# Editing a minibinder against a bacterial cupin protein

The target is a putative cupin superfamily protein from bacteria.

Target sequence: MGPSYVVNVADATAFEHPLSGITIDFDRPGTHFDDTGINIQVLQPGQPSCKYHHESVQEDFLVLAGECLLLLDGEERPLRTWDFVHCEPGATHAFVGAGDGPCWLLQIGARRKGQTLAYPPSELAARYGAEGVQGPEPYADWPSEARPVAPPLPGQPMTN

Starting binder sequence: MRKTLTRPLDDGRTLVIPADDYDDGFVDVRVYLQRDGEVDALLAIIKMHAGHFIMHARWNPDGSPGDLTADTANRIVALVRD

Computed backbone of the complex, before any changes:
């Protein structure tokens, strides 16, 4: 736990994974979020946000800009800017960037002690490179290194 | 629950992995470099979810991209899983 703060995306930590795009991290030194995990992911067309999975807690998402494809419980559907997604506990999901430019996705995960998750096999997810490796390391087939980057900005920052 | 893990370095700084309140898992691990109790740099983020390693990113102390091997990341994860 730590003090309250404000951080603009322009000042946030960001890192880029070759397969899953940019993660914008709002954590600050000395702060730990106990109840929720919140980040923004920036997906280029074709980039999966994560491996297809379900959790024992809810997750919620908002498309801030651009377009993506939602994989949800065996179905795929297009999403556009300002679409909100509620995933109940147990709903299997992943997102894939789509359209002509980057998709900005706000992601909010509940956190509870003892929460679980699984990465079921899925031909649908495999089509988009989002099927988890079965076994103890679902991301074993992805590059393990992400590169620090300057946070991308969808618009100009406010004046100082 | 994990206590803060520290390792003093030869140059007077300390490598710090902050405490985590989860008893049976955590999502992400952050590795800091401190001097005299103050954060000097963020050296790494190791992205985890419910105990599963996903990926890592690291910085040099000057903010440039760093080099954290998968072996080192796995060792850090082992220290925090218990």
């Amino acid at each position: 736990m730590g003090p309250s703060y404000v951080v603009n995306v322009a000042d946030a930590t960001a890192f880029e994974h070759p397969l899953s795009g940019i993660t914008i991290d709002f954590d600050r030194p000395g702060t730990h979020f106990d109840d929720t995990g919140i980040n923004i992911q920036v997906l280029q067309p074709g980039q999966p946000s994560c491996k297809y999975h379900h959790e024992s807690v809810q997750e919620d998402f908002l498309v801030l800009a651009g377009e993506c494809l939602l994989l949800l419980d065996g179905e795929e559907r297009p999403l556009r800017t300002w679409d909100f997604v509620h995933c109940e506990p147990g709903a299997t999901h992943a997102f894939v960037g789509a359209g002509d430019g980057p998709c900005w996705l706000l992601q909010i995960g509940a956190r509870r002690k003892g929460q679980t998750l699984a990465y079921p096999p899925s031909e649908l997810a495999a089509r988009y490179g989002a099927e988890g490796v079965q076994g103890p390391e679902p991301y074993a087939d992805w590059p393990s290194e992400a590169r620090p980057v300057a946070p991308p900005l969808p618009g100009q920052p406010m004046t100082n | 629950m994990r206590k803060t893990l520290t390792r003093p370095l030869d140059d007077g700084r300390t490598l710090v992995i902050p405490a985590d309140d989860y008893d049976d898992g955590f999502v992400d691990v952050r590795v800091y470099l401190q001097r005299d109790g103050e954060v000097d740099a963020l050296l790494a983020i190791i992205k985890m979810h419910a105990g599963h390693f996903i990926m890592h990113a690291r910085w040099n102390p000057d903010g440039s991209p760093g080099d954290l091997t998968a072996d080192t990341a796995n060792r850090i994860v082992a220290l925090v899983r218990d």

The structures and binding effects described here, however plausible, were predicted and not measured.

1. The first design modeled D21N+L42I+M55I, which appeared to impair binding relative to the starting binder. Originally, binder M55 lay against target F15 and H17, L42 grazed target T13, and D21 made a backbone hydrogen bond to target K113 while sitting near the similarly charged target D34. The variant could not be placed reliably on the target, so its contacts were unknown and no single edit could be blamed.

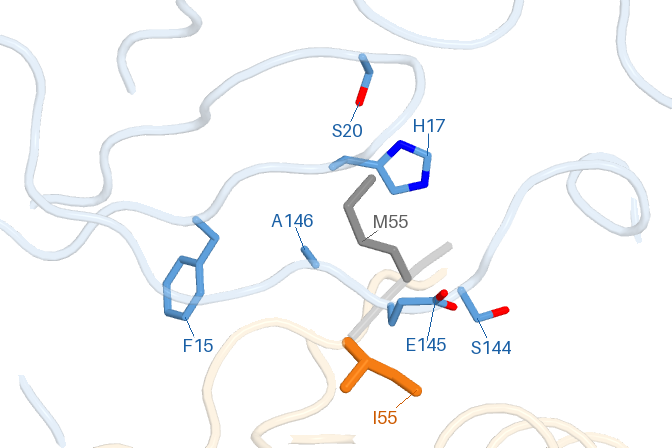
M55I near target F15, H17 and A146, with the old side chain in gray, the new one in orange and target residues in blue. Throughout, dashed lines are the polar contacts of just the one model drawn; the discussion ignores those that don't recur across predictions.

2. The binder bearing M55A was predicted to perform like the starting binder, which remained the best design so far. Alanine gave up methionine's packing against target F15 and H17, leaving only glancing contact with target H17, P143, S144 and A146. Meanwhile, binder W59 picked up target F15, which may have offset the loss.

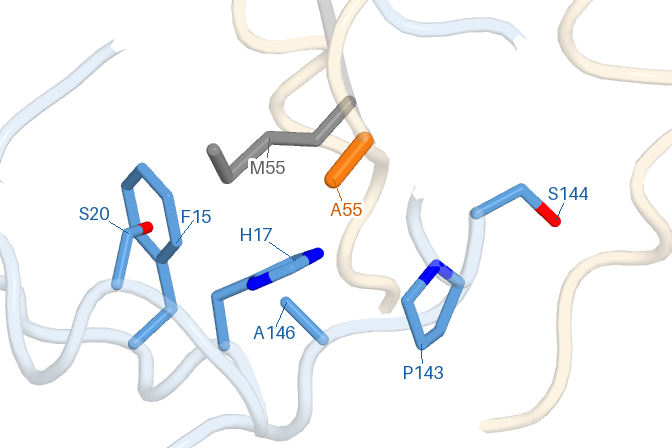
M55A beside target F15, H17, P143, S144 and A146.

3. Introduced together, D20N+W59V+G66R lowered the predicted affinity and were not kept. Binder W59 had rested against target T13 and P148, whereas D20 only brushed target H32 and G66 had no consistent partner. Trading a broad indole ring for a small valine was a plausible cause, but the edits came as a group and the variant had no dependable binding pose.

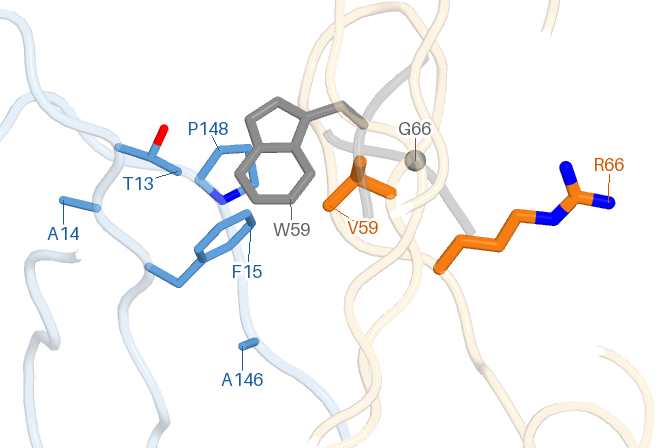
W59V+G66R with target T13, F15, A146 and P148.

4. The edit modeled next was F53V, and it appeared to leave binding unaffected. The binder's phenylalanine had leaned on target S144, while valine made no lasting contact. Nearby, binder H49 lost its hydrogen bond to target E55 and gained packing against target P138. An aromatic ring against a small polar serine seemed to contribute little, and the starting binder stayed in place.

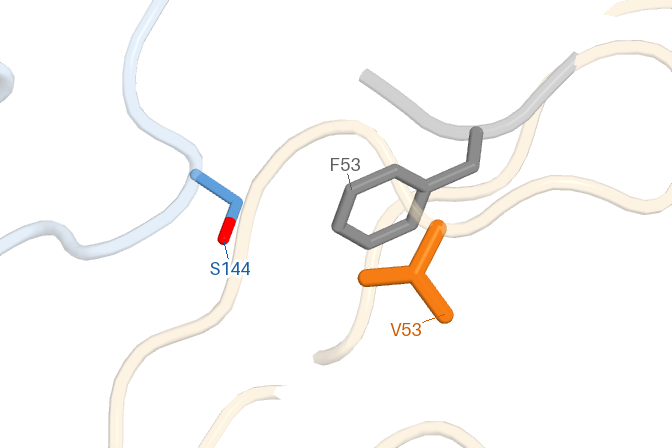
F53V next to target S144.

5. The design carrying L42Y roughly matched the best design so far in predicted binding and did not replace it. Where leucine had skimmed target T13, tyrosine settled against target P29. Binder K47 gained a salt bridge to target D25, but binder D28 came close to another negative charge, target D27. These gains and costs may have canceled out.

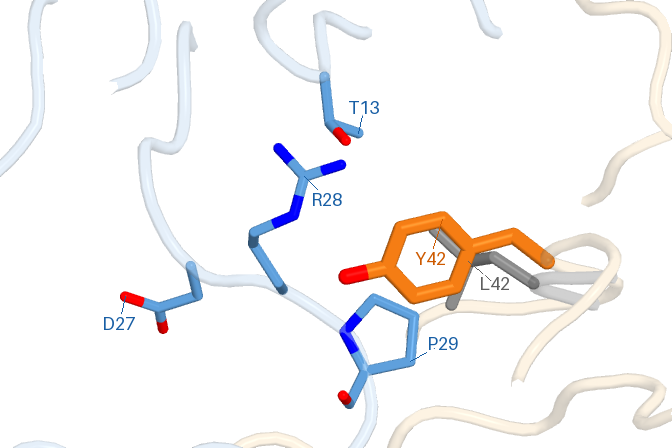
L42Y among target T13, D27, R28 and P29.

6. With W59F, the predicted affinity was conserved, and the edit was set aside. Phenylalanine covered target T13 and P148 just as tryptophan had, suggesting that the smaller aromatic ring was enough for those contacts in this pose. Elsewhere, binder R58 gained a salt bridge to target E145, and binder Y22 lost its hydrogen bond to the backbone of target D34.

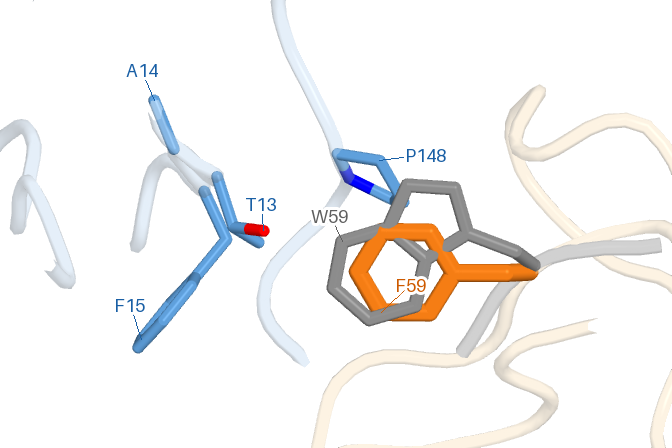
W59F beside target T13, A14, F15 and P148.

7. Modeled on the starting binder, F53P appeared to make little difference to binding and was not adopted. Like valine at this position, proline gave up the contact with target S144. Binder H49 again let go of target E55, this time lying against target Y119 and P138. The rearrangement looked like an even trade of a hydrogen bond for packing.

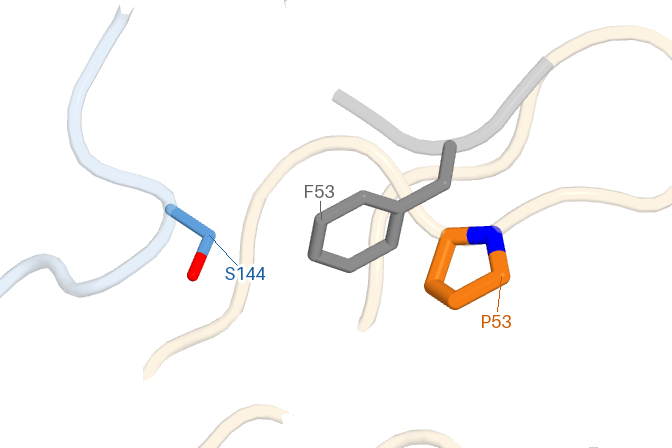
F53P next to target S144.

8. The binder with L42I alone was predicted to do about as well as the best design so far, which stayed unchanged. Leucine had made only marginal contact with target T13, so swapping it for its isomer might be expected to matter little. The variant's position on the target was uncertain, however, and no contacts were available to support that reading.

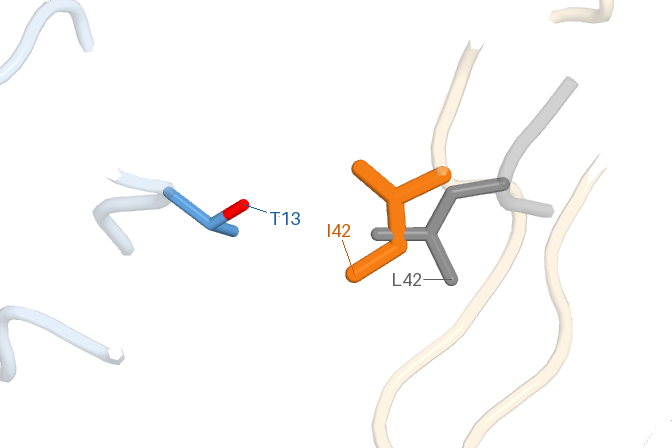
L42I near target T13.

9. Introduced into the binder, F26R gave a greatly improved predicted affinity, and this became the best design so far. Phenylalanine had found no stable partner, whereas arginine formed a salt bridge with target E55 and lay along target L117. Its charged tip and long aliphatic stem probably suited this pairing of an acid and a hydrophobic residue. The pose also shifted: binder R2 reached target D27 and the backbone of target R28 and P29, while binder D21 moved away from the like charge of target D34.

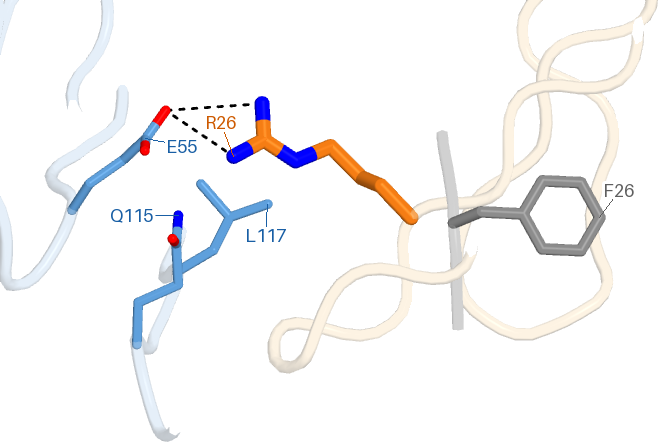
F26R with target E55, Q115 and L117, the old binder laid onto the new pose.

10. F53P was then modeled on top of F26R, where it appeared to enhance binding greatly, and it was carried forward. Both phenylalanine and proline merely grazed target S144, so direct contacts did not explain the gain. Farther along the strand, binder M55 regained target H17 and binder A57 regained target F15, although binder R2 lost its links to target D27, R28 and P29. Proline's restricted backbone may have helped seat this strand in the shifted pose, which would fit its lack of effect in the starting binder.

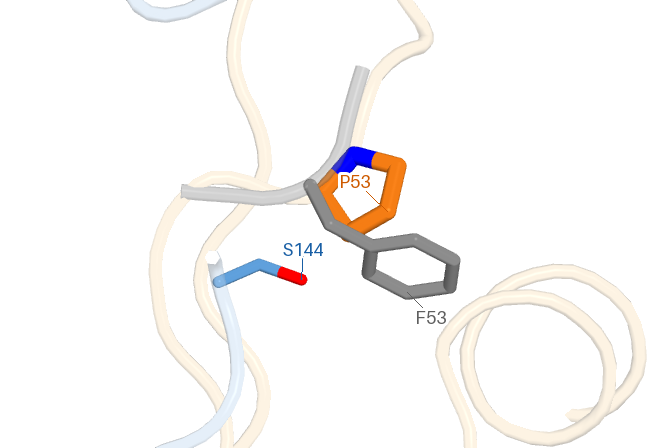
F53P shown with target S144.

11. The binder bearing R26G fell far short of the best design so far in predicted binding. With no side chain, glycine lost both the salt bridge to target E55 and the packing against target L117. The binder took up a different pose, in which G26 only brushed target H32. This single edit supported the idea that arginine anchored the binder's orientation.

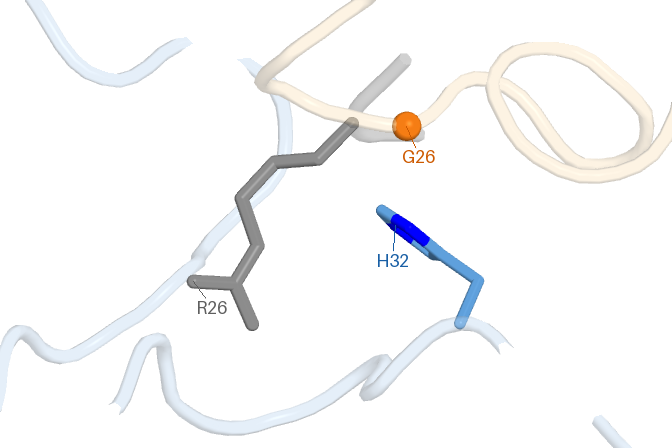
R26G near target H32, the old binder laid onto the new pose.

12. Together, Y22R+R26K+A57Y severely compromised the predicted affinity. Binder Y22 had contacted target H32 and hydrogen-bonded to target R111, R26 had paired with target E55, and A57 had nestled against target F15 and A146. No trustworthy pose emerged for the variant. Repulsion from target R111, lysine's shorter reach and crowding by the new tyrosine were all possible causes, but this design could not separate them.

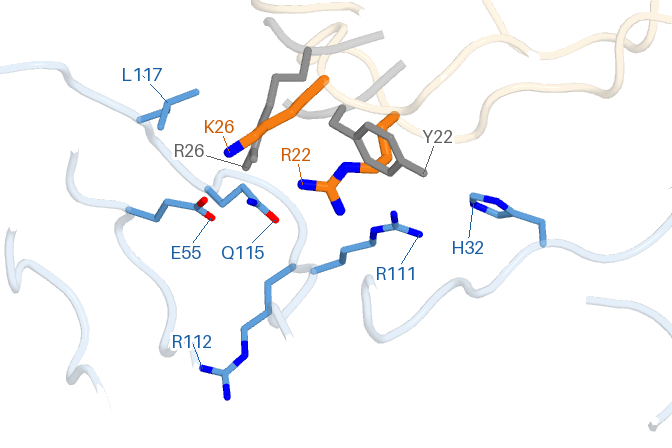
Y22R+R26K with target H32, E55, R111 and L117, the variant laid onto the earlier design's pose.

13. When W59F was modeled in the F26R+F53P binder, it appeared to impair binding sharply. Tryptophan now reached target F15 as well as T13 and P148, and phenylalanine kept only the latter two. Binder D23 also lost its packing against target K113 and G114. The larger ring probably mattered once target F15 was within its reach, which would explain why the same edit had been harmless in the starting binder.

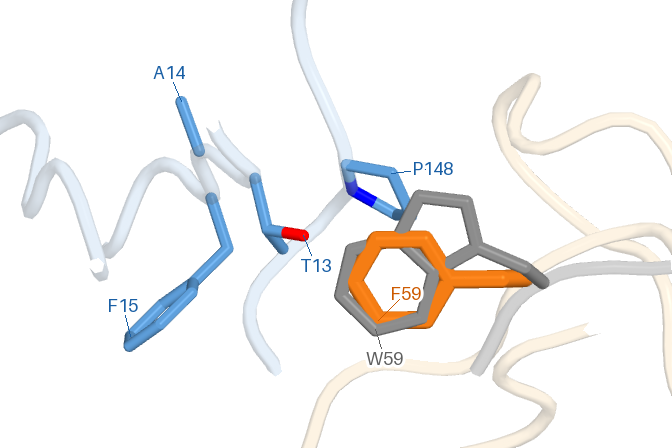
W59F shown with target T13, A14, F15 and P148.

14. The design carrying R2N+D23T+H56S was predicted to underperform the best design so far by a wide margin. Binder position 2 lost its hydrogen bond to target H32, and position 23 lost its hold on target K113 and G114. Serine at 56 preserved the backbone hydrogen bonds with target S144 and A146, but not histidine's additional bond to S144 or its packing on target S144 and E145. With three regions disturbed at once, the cost could not be assigned to any one.

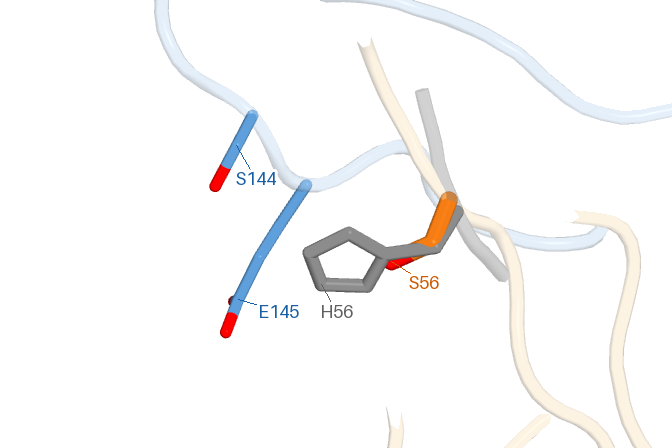
H56S beside target S144 and E145.

15. On its own, P65K gave a much lower predicted affinity. Lysine retained proline's contact with target P148 and added one with target R147, while binder A57 slipped off target F15. Bringing a positive charge near an arginine may have been unfavorable, or the binder's loop may have depended on proline's rigidity. Touching more of the target did not make this a better design.

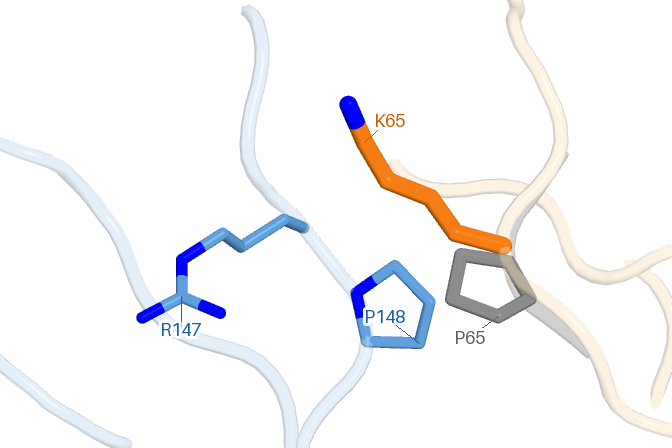
P65K next to target R147 and P148.

16. The combination modeled here was Y32H+I54V+L68V, and it appeared to weaken binding greatly, leaving F26R+F53P as the best design so far. Binder position 32 still met target P29, position 54 still met target Y139, and valine at 68 sat more firmly against target E145 than leucine had. Those contacts did little to explain the drop. The smaller side chains may have fitted less well overall, and binder W59 did lose contact with target F15.

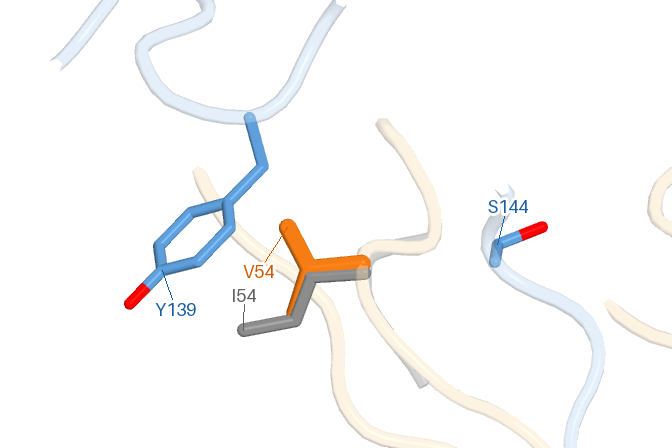
I54V with target Y139 and S144.

17. The binder bearing H49Y+A50N+D67S outperformed the best design so far in predicted binding, and all three edits were kept. Tyrosine at 49 held on to histidine's partners, target Y119 and P138, and extended to target L117. Asparagine at 50 hydrogen-bonded to the backbone of target P136, which alanine had only skimmed. Serine at 67 lightly touched target E145, where aspartate had made no steady contact, and neighboring binder L68 gained a backbone hydrogen bond to that glutamate. Broader packing, new hydrogen bonds and one less negative charge could each have helped, but none was tested alone.

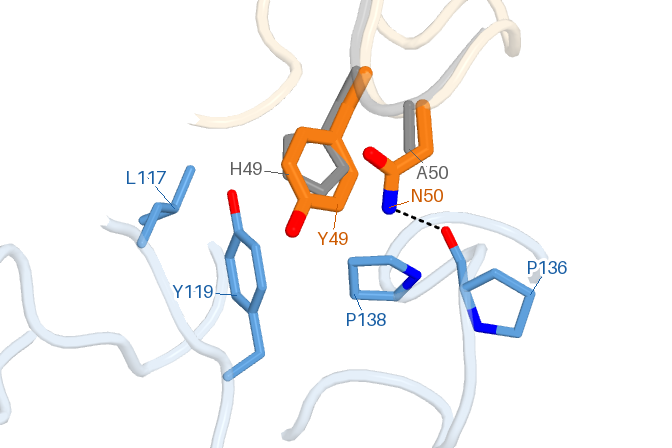
H49Y+A50N among target L117, Y119, P136 and P138.

The best design overall carried F26R+H49Y+A50N+F53P+D67S. It had a confidently modeled interface and was predicted to bind far better than the starting binder.

Final binder sequence: MRKTLTRPLDDGRTLVIPADDYDDGRVDVRVYLQRDGEVDALLAIIKMYNGHPIMHARWNPDGSPGSLTADTANRIVALVRD

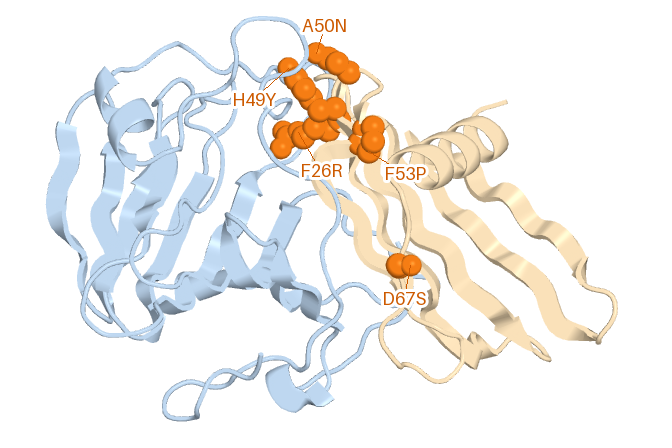
The whole final complex, with the target in pale blue, the binder in pale orange and the side chains that differ from the start as orange spheres.

Against this target, the predictions most clearly favored arginine at binder position 26, pairing with target E55 and lying along target L117. With that in place, they favored proline at 53, tryptophan at 59 to span target T13, F15 and P148, and proline at 65 beside target P148. Tyrosine at 49, asparagine at 50 and serine at 67 were favored as a set.

The rest of the modeled interface suggested what to preserve, though with less direct evidence. Nonpolar binder residues I45, M55 and A57 surrounded target F15, while binder Y32 and V39 covered target P29 and binder I54 met target Y139. Binder H56 paired its backbone with target S144 and A146, and the positive charge of binder R30 bridged target D25 and D27. Binder Y22 and D23 held the target loop from R111 to G114.

Once the binder carried R26 and P53, the predictions argued against removing that arginine, shrinking the ring at 59 or putting lysine at 65. They also disfavored the combined edits that trimmed several interface side chains, and the set that replaced Y22, R26 and A57 together. Results at positions 53 and 59 depended on the surrounding design, so an edit that looks neutral in one pose is worth checking again after the pose moves.